Client: The target is the outer membrane lipoprotein Blc from Kushneria: MPDMADLKGLLGSLASAMGGETGMPTGCQAVEGFELNRYLGLWYEIARLDHSFERGLEQVTAHYAMRDDGGVAVTNRGFNPDDNEWDEAEGKAFFEEDSGTGRFRVSFFGPFYAGYNILWLDDRYEHAIVAGPNHGFLWLLARSSSITPDMYEHMVDFARQNGFDTRALMLVSHDHA

The starting design is a 64-residue minibinder: SQEEIESTYNDALALDKDIEEIQKYAKKVKKTEGEAAATKKFAEFRAKNLPRLDDLIARYEALQ

The two are predicted to dock like this:
């Protein structure tokens, strides 16, 4: 049975998907001392709070590279086993603040931007916790398609302490990777 | 009431499914007709369906 927290989370996801919301979840803070060149390249999505644009997708990855205009080229891929097809979305991202803060605005459709906020990043840039503009959007990312159970628990604990509903967190399959 | 929470949640789920469909459609349009055409399709959906979202938010606020 849904409760008020479930409803709040769903409404937040809908608002972000329709409004192109560029904010940050209340009570969260993006990483400082951020170095973009170390963040570029391929990231595997280990877990997510599910939402309409990724529903059903497996083997989800994100690739980040420099654009000629100074922004970041975003290529998101995921496999849809129901259609037996790969979905690909190409977008662009720009820093929302200065380049030392892990906050971006990301667009996949023209002028519609959404917030992309790196809440946690380990010293080696091998694991990341990213939030969208509100608590309805959360991604646990890694450079490998799997992570240790201890690292996963650490990342989940961090997300829970920052107000995310980690009971709704969905593990992403990479068995075909 | 729990009935009101469930009714609002189900209506929110219906909008969520419609958003999923337009996102899939817009991806196809981007591949076949380009980004400007895809942006237009999504903007049309947004304009038509923002009242549904506004209604759901108002219902949520009334339940608090």
């Amino acid at each position: 049975m849904p409760d008020m927290a479930d409803l709040k989370g769903l409404l937040g996801s809908l608002a972000s998907a329709m409004g192109g919301e560029t904010g940050m979840p209340t009570g969260c803070q993006a990483v400082e001392g951020f170095e973009l060149n170390r963040y570029l390249g391929l990231w595997y999505e280990i877990a997510r709070l599910d939402h309409s644009f990724e529903r059903g997708l497996e083997q989800v990855t994100a690739h980040y590279a420099m654009r000629d205009d100074g922004g970041v080229a975003v290529t998101n891929r995921g496999f849809n086993p129901d259609d037996n097809e790969w979905d690909e979305a190409e977008g662009k991202a720009f820093f929302e603040e200065d380049s030392g803060t892990g906050r971006f605005r990301v667009s996949f459709f023209g002028p519609f931007y959404a917030g992309y906020n790196i809440l946690w990043l380990d010293d080696r840039y091998e694991h990341a916790i990213v939030a969208g503009p509100n608590h309805g959007f959360l991604w646990l990312l890694a450079r490998s398609s799997s992570i240790t159970p201890d690292m996963y628990e650490h990342m989940v604990d961090f997300a829970r302490q920052n107000g995310f509903d980690t009971r709704a967190l969905m593990l992403v399959s990479h068995d075909h990777a | 009431s729990q009935e009101e929470i469930e009714s609002t949640y189900n209506d929110a789920l219906a909008l969520d499914k419609d958003i999923e469909e337009i996102q899939k459609y817009a991806k196809k349009v981007k591949k076949t007709e380009g980004e400007a055409a895809a942006t237009k399709k999504f903007a049309e959906f947004r304009a038509k369906n923002l009242p549904r979202l506004d209604d759901l938010i108002a219902r949520y606020e009334a339940l608090q």

How does it sit on the target?

Consultant: All structures and outcomes here come from computation, not from experiment. The binder uses two helices to hold a helix near the target's N-terminus. Binder residues including Y9, I19, L53 and Y60 cover a greasy stripe formed by the target's M4, L7, L10, L11, L14 and M18. Further along, the binder's D16 and E20 form salt bridges with target R55, and its K27 pairs with target D87. The start of the second binder helix, around A38 and T39, meets the target loop running from F108 to F112.

Client: What does I57→F do in the binder's second helix?

Consultant: Computed binding stays about the same. The isoleucine only grazes target L11, whereas the larger phenylalanine rests against both L11 and A15. Binder K27 also gains contacts, while binder T39 loses target F112. The added hydrophobic contact brings no net benefit, so the starting design remains the current lead.

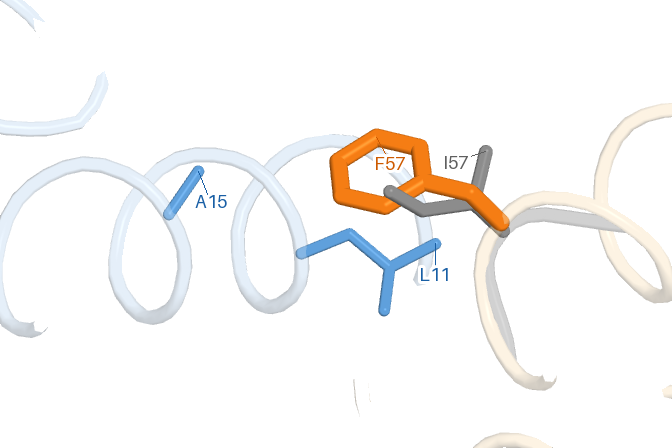
Binder I57→F is shown near target L11 and A15, with the old side chain in gray, the new one in orange and target residues in blue. The close-ups each come from a single predicted structure, whose polar contacts are dashed; the description keeps to bonds found in a majority of the models.

Client: And E20→P, in the first helix?

Consultant: This mutant is predicted to bind more weakly. Proline touches target S52 but cannot keep the glutamate's salt bridge to R55. Binder Q23 also loses its hydrogen bonds to target S52 and F53, and binder I19 leaves target M18. A new salt bridge from binder K24 to target D83 appears not to compensate. Proline lacks the backbone NH that a helix needs, so it may disturb this stretch.

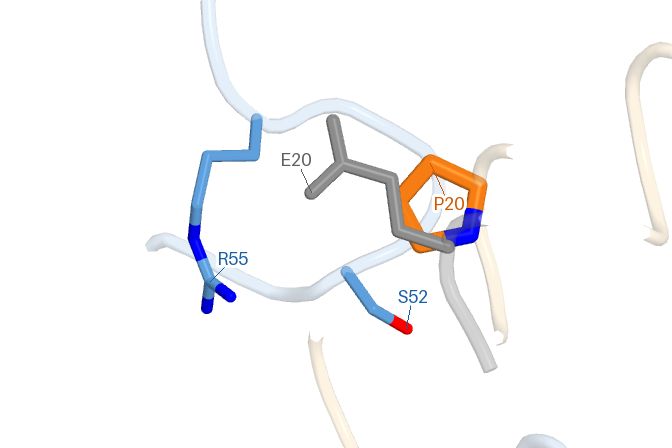
Binder E20→P is shown with target S52 and R55.

Client: How does Q23→R fare?

Consultant: The modelled interaction is about as strong as before. Glutamine hydrogen bonds to target S52 and the backbone of F53, while arginine only lies against F53. Binder K30 loses its bonds to the target backbone too. These polar links seem individually dispensable, but there is no gain to carry forward.

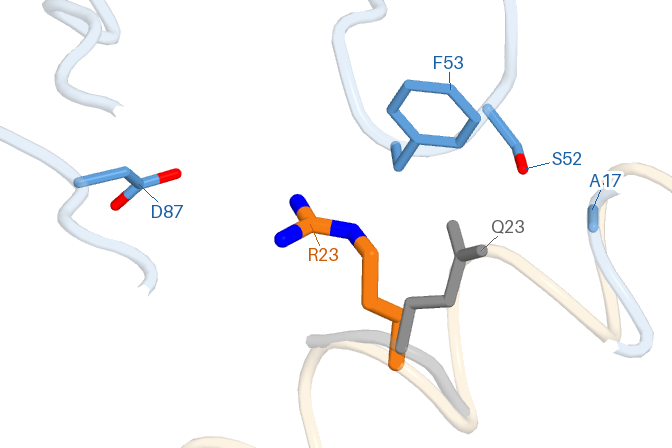
Binder Q23→R appears among target A17, S52, F53 and D87.

Client: What about E6→V, near the binder's N-terminus?

Consultant: It leaves computed binding essentially unchanged. Both glutamate and valine lean on target P2, and no other contact shifts. That suggests the contact needs only some side-chain carbon and has little use for the charge.

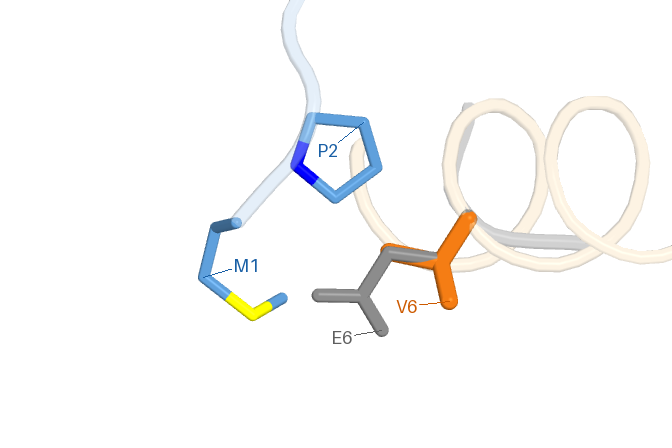
Binder E6→V is drawn beside target M1 and P2.

Client: What happens with A26→L?

Consultant: The modelled interface neither improves nor deteriorates. Leucine meets target F109 just as alanine does, while binder I19 loses target L14 and binder Q23 drops its bond to the backbone of target F53. There appears to be room for a larger side chain here, but no reward for it.

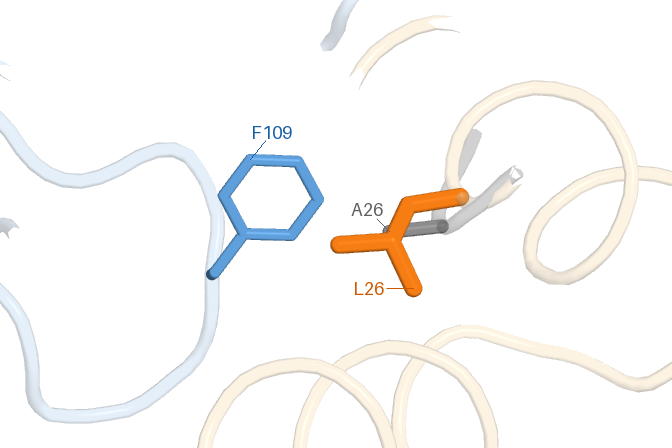
Binder A26→L is shown with target F109.

Client: And if the replacement is T8→F?

Consultant: Computed binding goes down. Threonine contacts target L7, and phenylalanine reaches both L7 and L11, which looks attractive in isolation. However, other contacts rearrange: binder I5 trades target D3 for P2 and L7, binder Y9 loses target D6, and binder I19 loses target L14. The ring may shift how the target helix sits, although the contacts give no clear cause. Threonine stays.

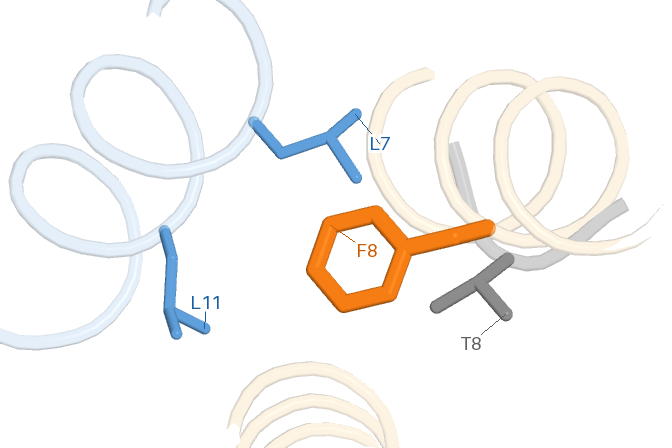
Binder T8→F is drawn with target L7 and L11.

Client: What is the prediction for Q2→W?

Consultant: The mutant is expected to bind about as tightly as the current lead. Glutamine's hydrogen bond to the backbone of target P2 gives way to tryptophan resting on target M1, and binder K27 picks up target F53. The new packing plausibly offsets the lost bond.

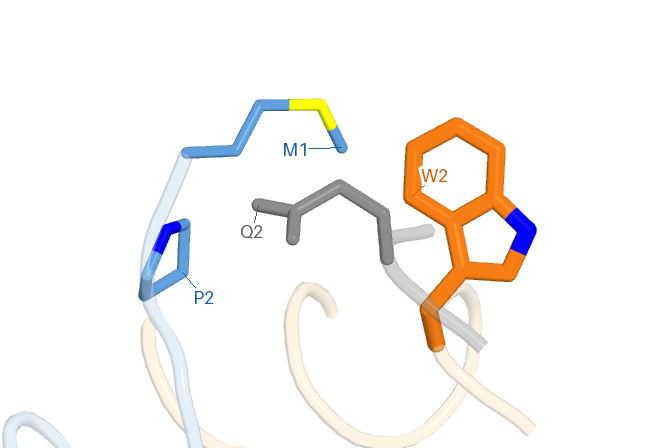
Binder Q2→W appears next to target M1 and P2.

Client: Back at binder position 57, what does I57→V do?

Consultant: Computed binding holds steady. Valine, like isoleucine, only brushes target L11, and binder K30 loses a hydrogen bond to the backbone of target F108. With both a larger and a smaller hydrophobic residue making little difference, position 57 looks peripheral.

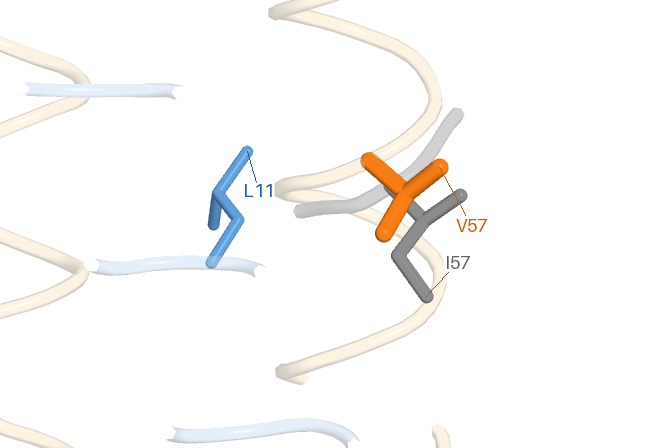
Binder I57→V is shown near target L11.

Client: And next door, L56→Y?

Consultant: There is no real change in the modelled interaction. Leucine sits against target L11, whereas tyrosine hardly reaches it, and the rest of the interface stays put. This particular contact apparently contributes little, perhaps because binder Y60 also covers L11.

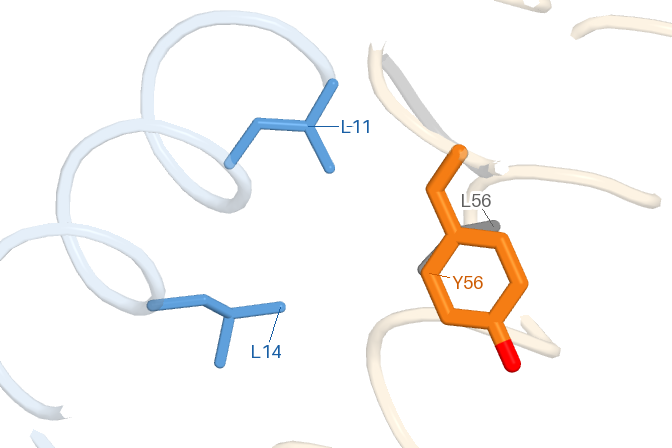
Binder L56→Y is drawn with target L11 and L14.

Client: How does I19→N come out?

Consultant: Predicted binding is roughly level with the current lead. Isoleucine touches target L14, A17 and M18. Asparagine gives up all of them and hydrogen bonds to target S52, while binder Q23 loses its own bonds to S52 and F53. Losing that much hydrophobic contact would often be costly. The position lies between a greasy patch and a polar one, so it may be able to use either.

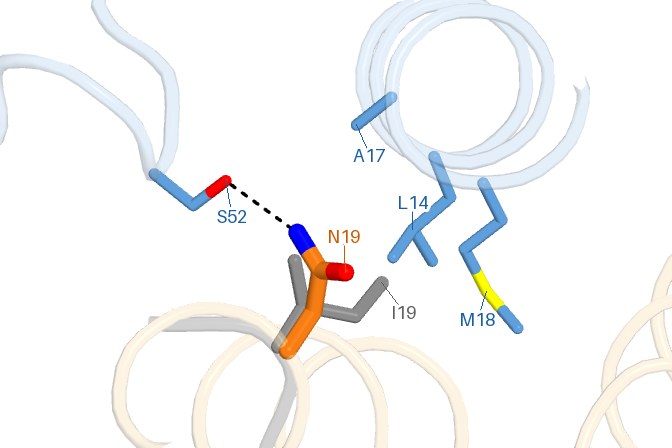
Binder I19→N is shown among target L14, A17, M18 and S52.

Client: What about E20→V?

Consultant: The modelled complex is about as stable as before. Valine loses the salt bridge to target R55 and touches target S52, and binder Q23 again loses its hydrogen bonds. Those changes closely resemble the ones seen with proline, yet they carry no penalty here. The proline result therefore probably reflects its effect on the helix more than the missing charge.

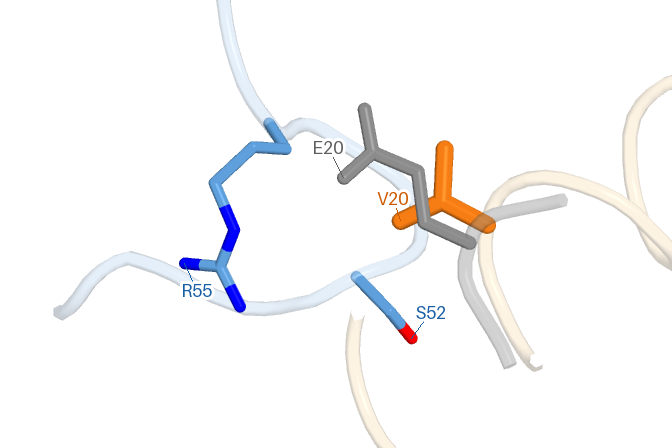
Binder E20→V appears with target S52 and R55.

Client: What does Q64→E do at the binder's C-terminus?

Consultant: Computed binding barely moves. Neither side chain makes more than glancing contact with target M4, so the new charge has little to act on. Binder I19 loses target L14 without evident cost. The starting design is still the current lead.

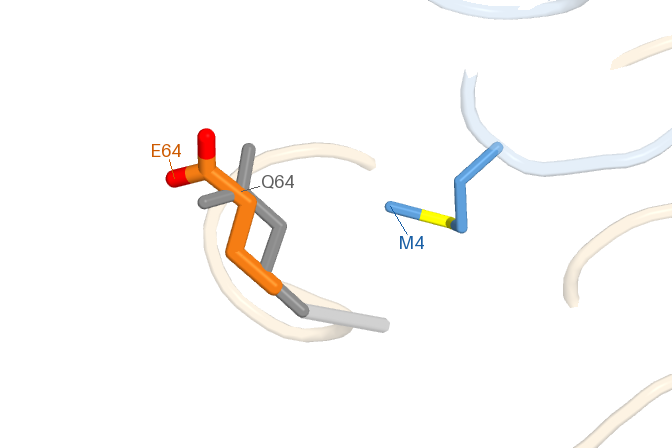
Binder Q64→E is drawn near target M4.

Client: How about Y60→L, in the second helix?

Consultant: The modelled interface improves. Tyrosine lies against target M4, L7, K8 and L11, and leucine keeps L7, K8 and L11. Binder Q64 now reaches target K8, and farther away binder K27 gains packing and a backbone hydrogen bond with target F53. A compact aliphatic side chain may fit this leucine-rich face better than a bulky ring, letting the helices settle together. This mutant becomes the current lead.

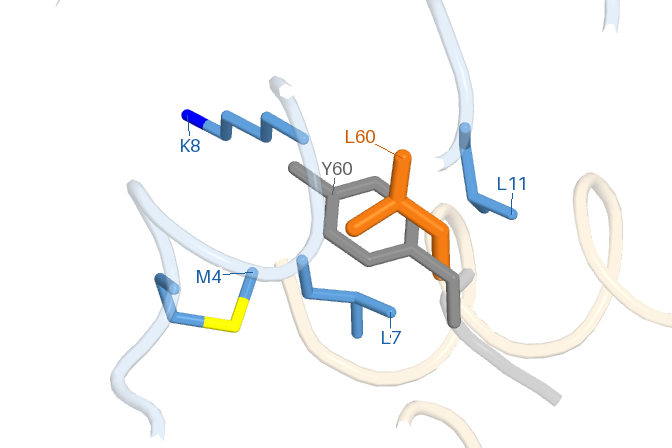
Binder Y60→L is shown with target M4, L7, K8 and L11.

Client: With L60 in place, what does Q2→K do?

Consultant: The modelled interaction gets weaker. Glutamine's hydrogen bond to the backbone of target P2 disappears, and lysine finds no lasting partner. Small gains elsewhere, such as binder L60 touching target M4, do not make up the difference. Tryptophan also loses that bond but lies on target M1, so this position seems to benefit from some hold on the target's N-terminus. Glutamine is kept.

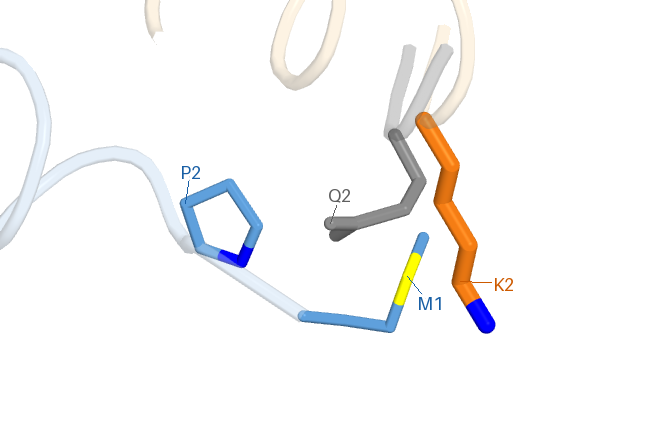
Binder Q2→K is drawn beside target M1 and P2.

Client: And A38→V, early in the second helix?

Consultant: This replacement is predicted to destabilize the complex severely. Alanine fits against target F109, but valine makes no stable contact with the target. Binder F42 picks up F109, while the binder's I19, E20 and Q23 lose contacts with target L14, R55 and S52, respectively. The branched side chain is probably too bulky for this spot and disturbs the fit well beyond it.

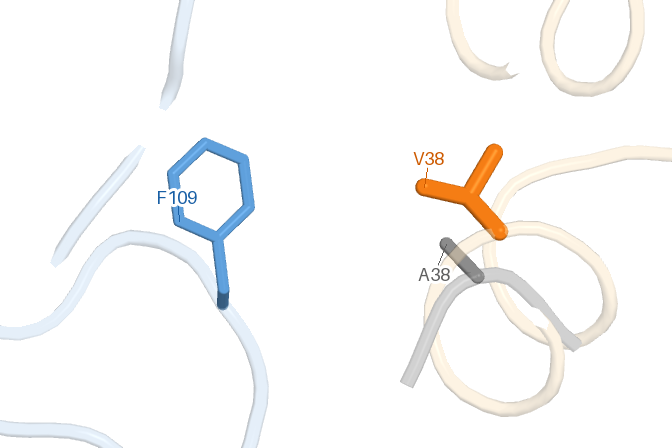
Binder A38→V is shown with target F109.

Client: What comes of R46→L?

Consultant: Computed binding goes down sharply. Arginine lies along target M18 and F112 and donates a hydrogen bond to the backbone of M18. Leucine keeps the packing but cannot make that bond, and binder A43 loses target F112. The bond sits at the end of the target helix, where exposed carbonyls suit a positively charged donor, so it is likely an important anchor. The current lead keeps its arginine.

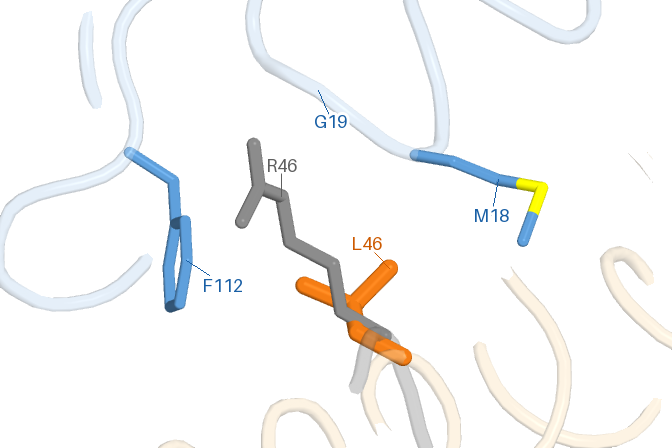
Binder R46→L appears with target M18, G19 and F112.

Client: Returning to binder position 38, what about A38→G?

Consultant: This mutant is predicted to bind much more tightly. Glycine itself scarcely touches target F109, which alanine contacts directly, but binder T39 now rests on that ring. Binder K31 gains a salt bridge to target E88 and binder K27 reaches target A89, though binder E35 loses its bond to the backbone of target G110. Together with the valine result, this suggests that less bulk lets the target loop approach more closely. The current lead now carries both G38 and L60.

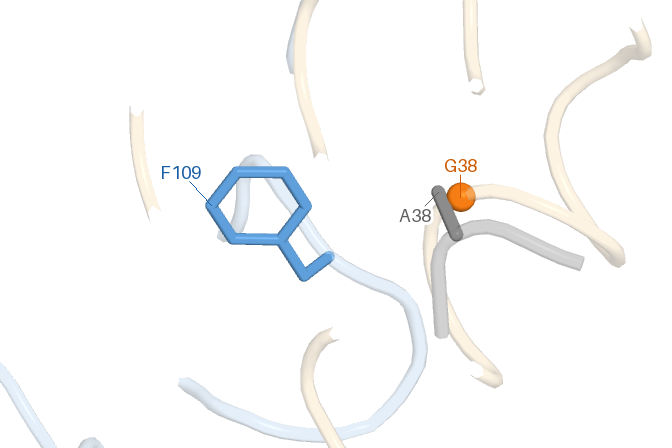
Binder A38→G is drawn beside target F109.

Client: On that background, what does T39→K do?

Consultant: The modelled interface deteriorates badly. Threonine nestles against target F109 and G110 and hydrogen bonds to the G110 backbone, whereas lysine holds on to nothing consistently. Binder A26 also loses target F109, and the binder's I19 and Q23 lose packing on target L14 and S52. A long, charged side chain seems unable to fit where the loop comes so close, and threonine is retained.

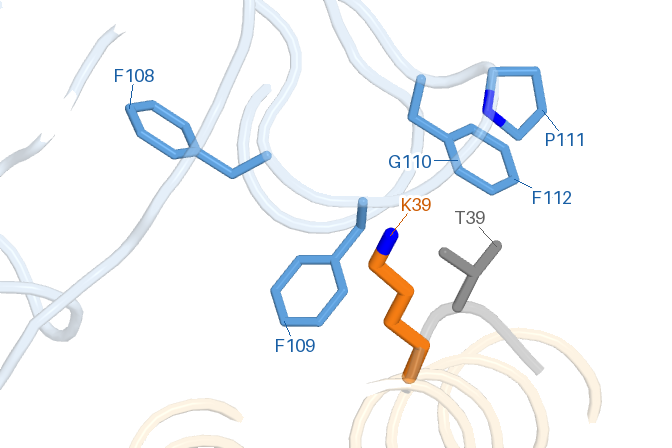
Binder T39→K is shown with target F108, F109, G110, P111 and F112.

Client: Which design comes out best overall?

Consultant: The one with Y60→L and A38→G. Its computed binding is far stronger than that of the starting design, and its interface is predicted with confidence. Its sequence is: SQEEIESTYNDALALDKDIEEIQKYAKKVKKTEGEAAGTKKFAEFRAKNLPRLDDLIARLEALQ

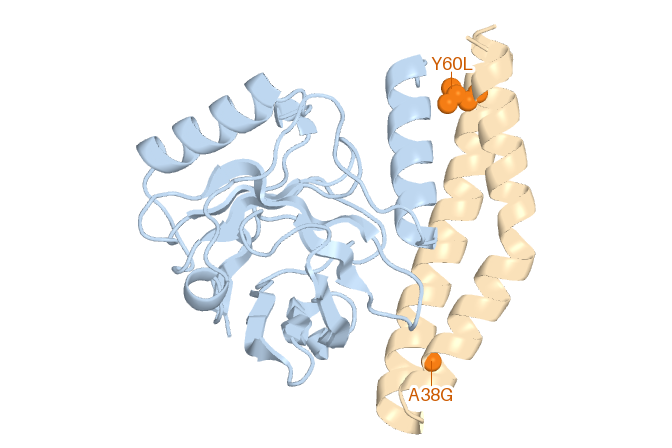
The whole final complex is shown with the target in pale blue, the binder in pale orange and the changed binder positions, 38 and 60, as orange spheres.

Client: So what does this target want from a binder?

Consultant: The predictions favor a hydrophobic surface along the target's helix from M4 to M18, supplied by binder residues such as Y9, L53 and L60. Fit seems to count for more than size: leucine does better than tyrosine at 60, while phenylalanine adds nothing at 57 and is unfavorable at 8.

The largest predicted effects lie near the target's F108 to F112 loop and the end of that helix. There the models favor glycine at binder position 38, a short hydrogen-bonding threonine at 39, and arginine at 46 to reach the backbone of target M18. At binder position 2, they prefer a side chain that engages the target's N-terminus.

Binder positions 6, 19, 20, 23, 26, 56, 57 and 64 each tolerate at least one replacement, so a visible contact is not necessarily an essential one. The predictions argue against proline within the first helix at 20, added bulk at 38, lysine at 2 or 39, and a purely hydrophobic side chain at 46.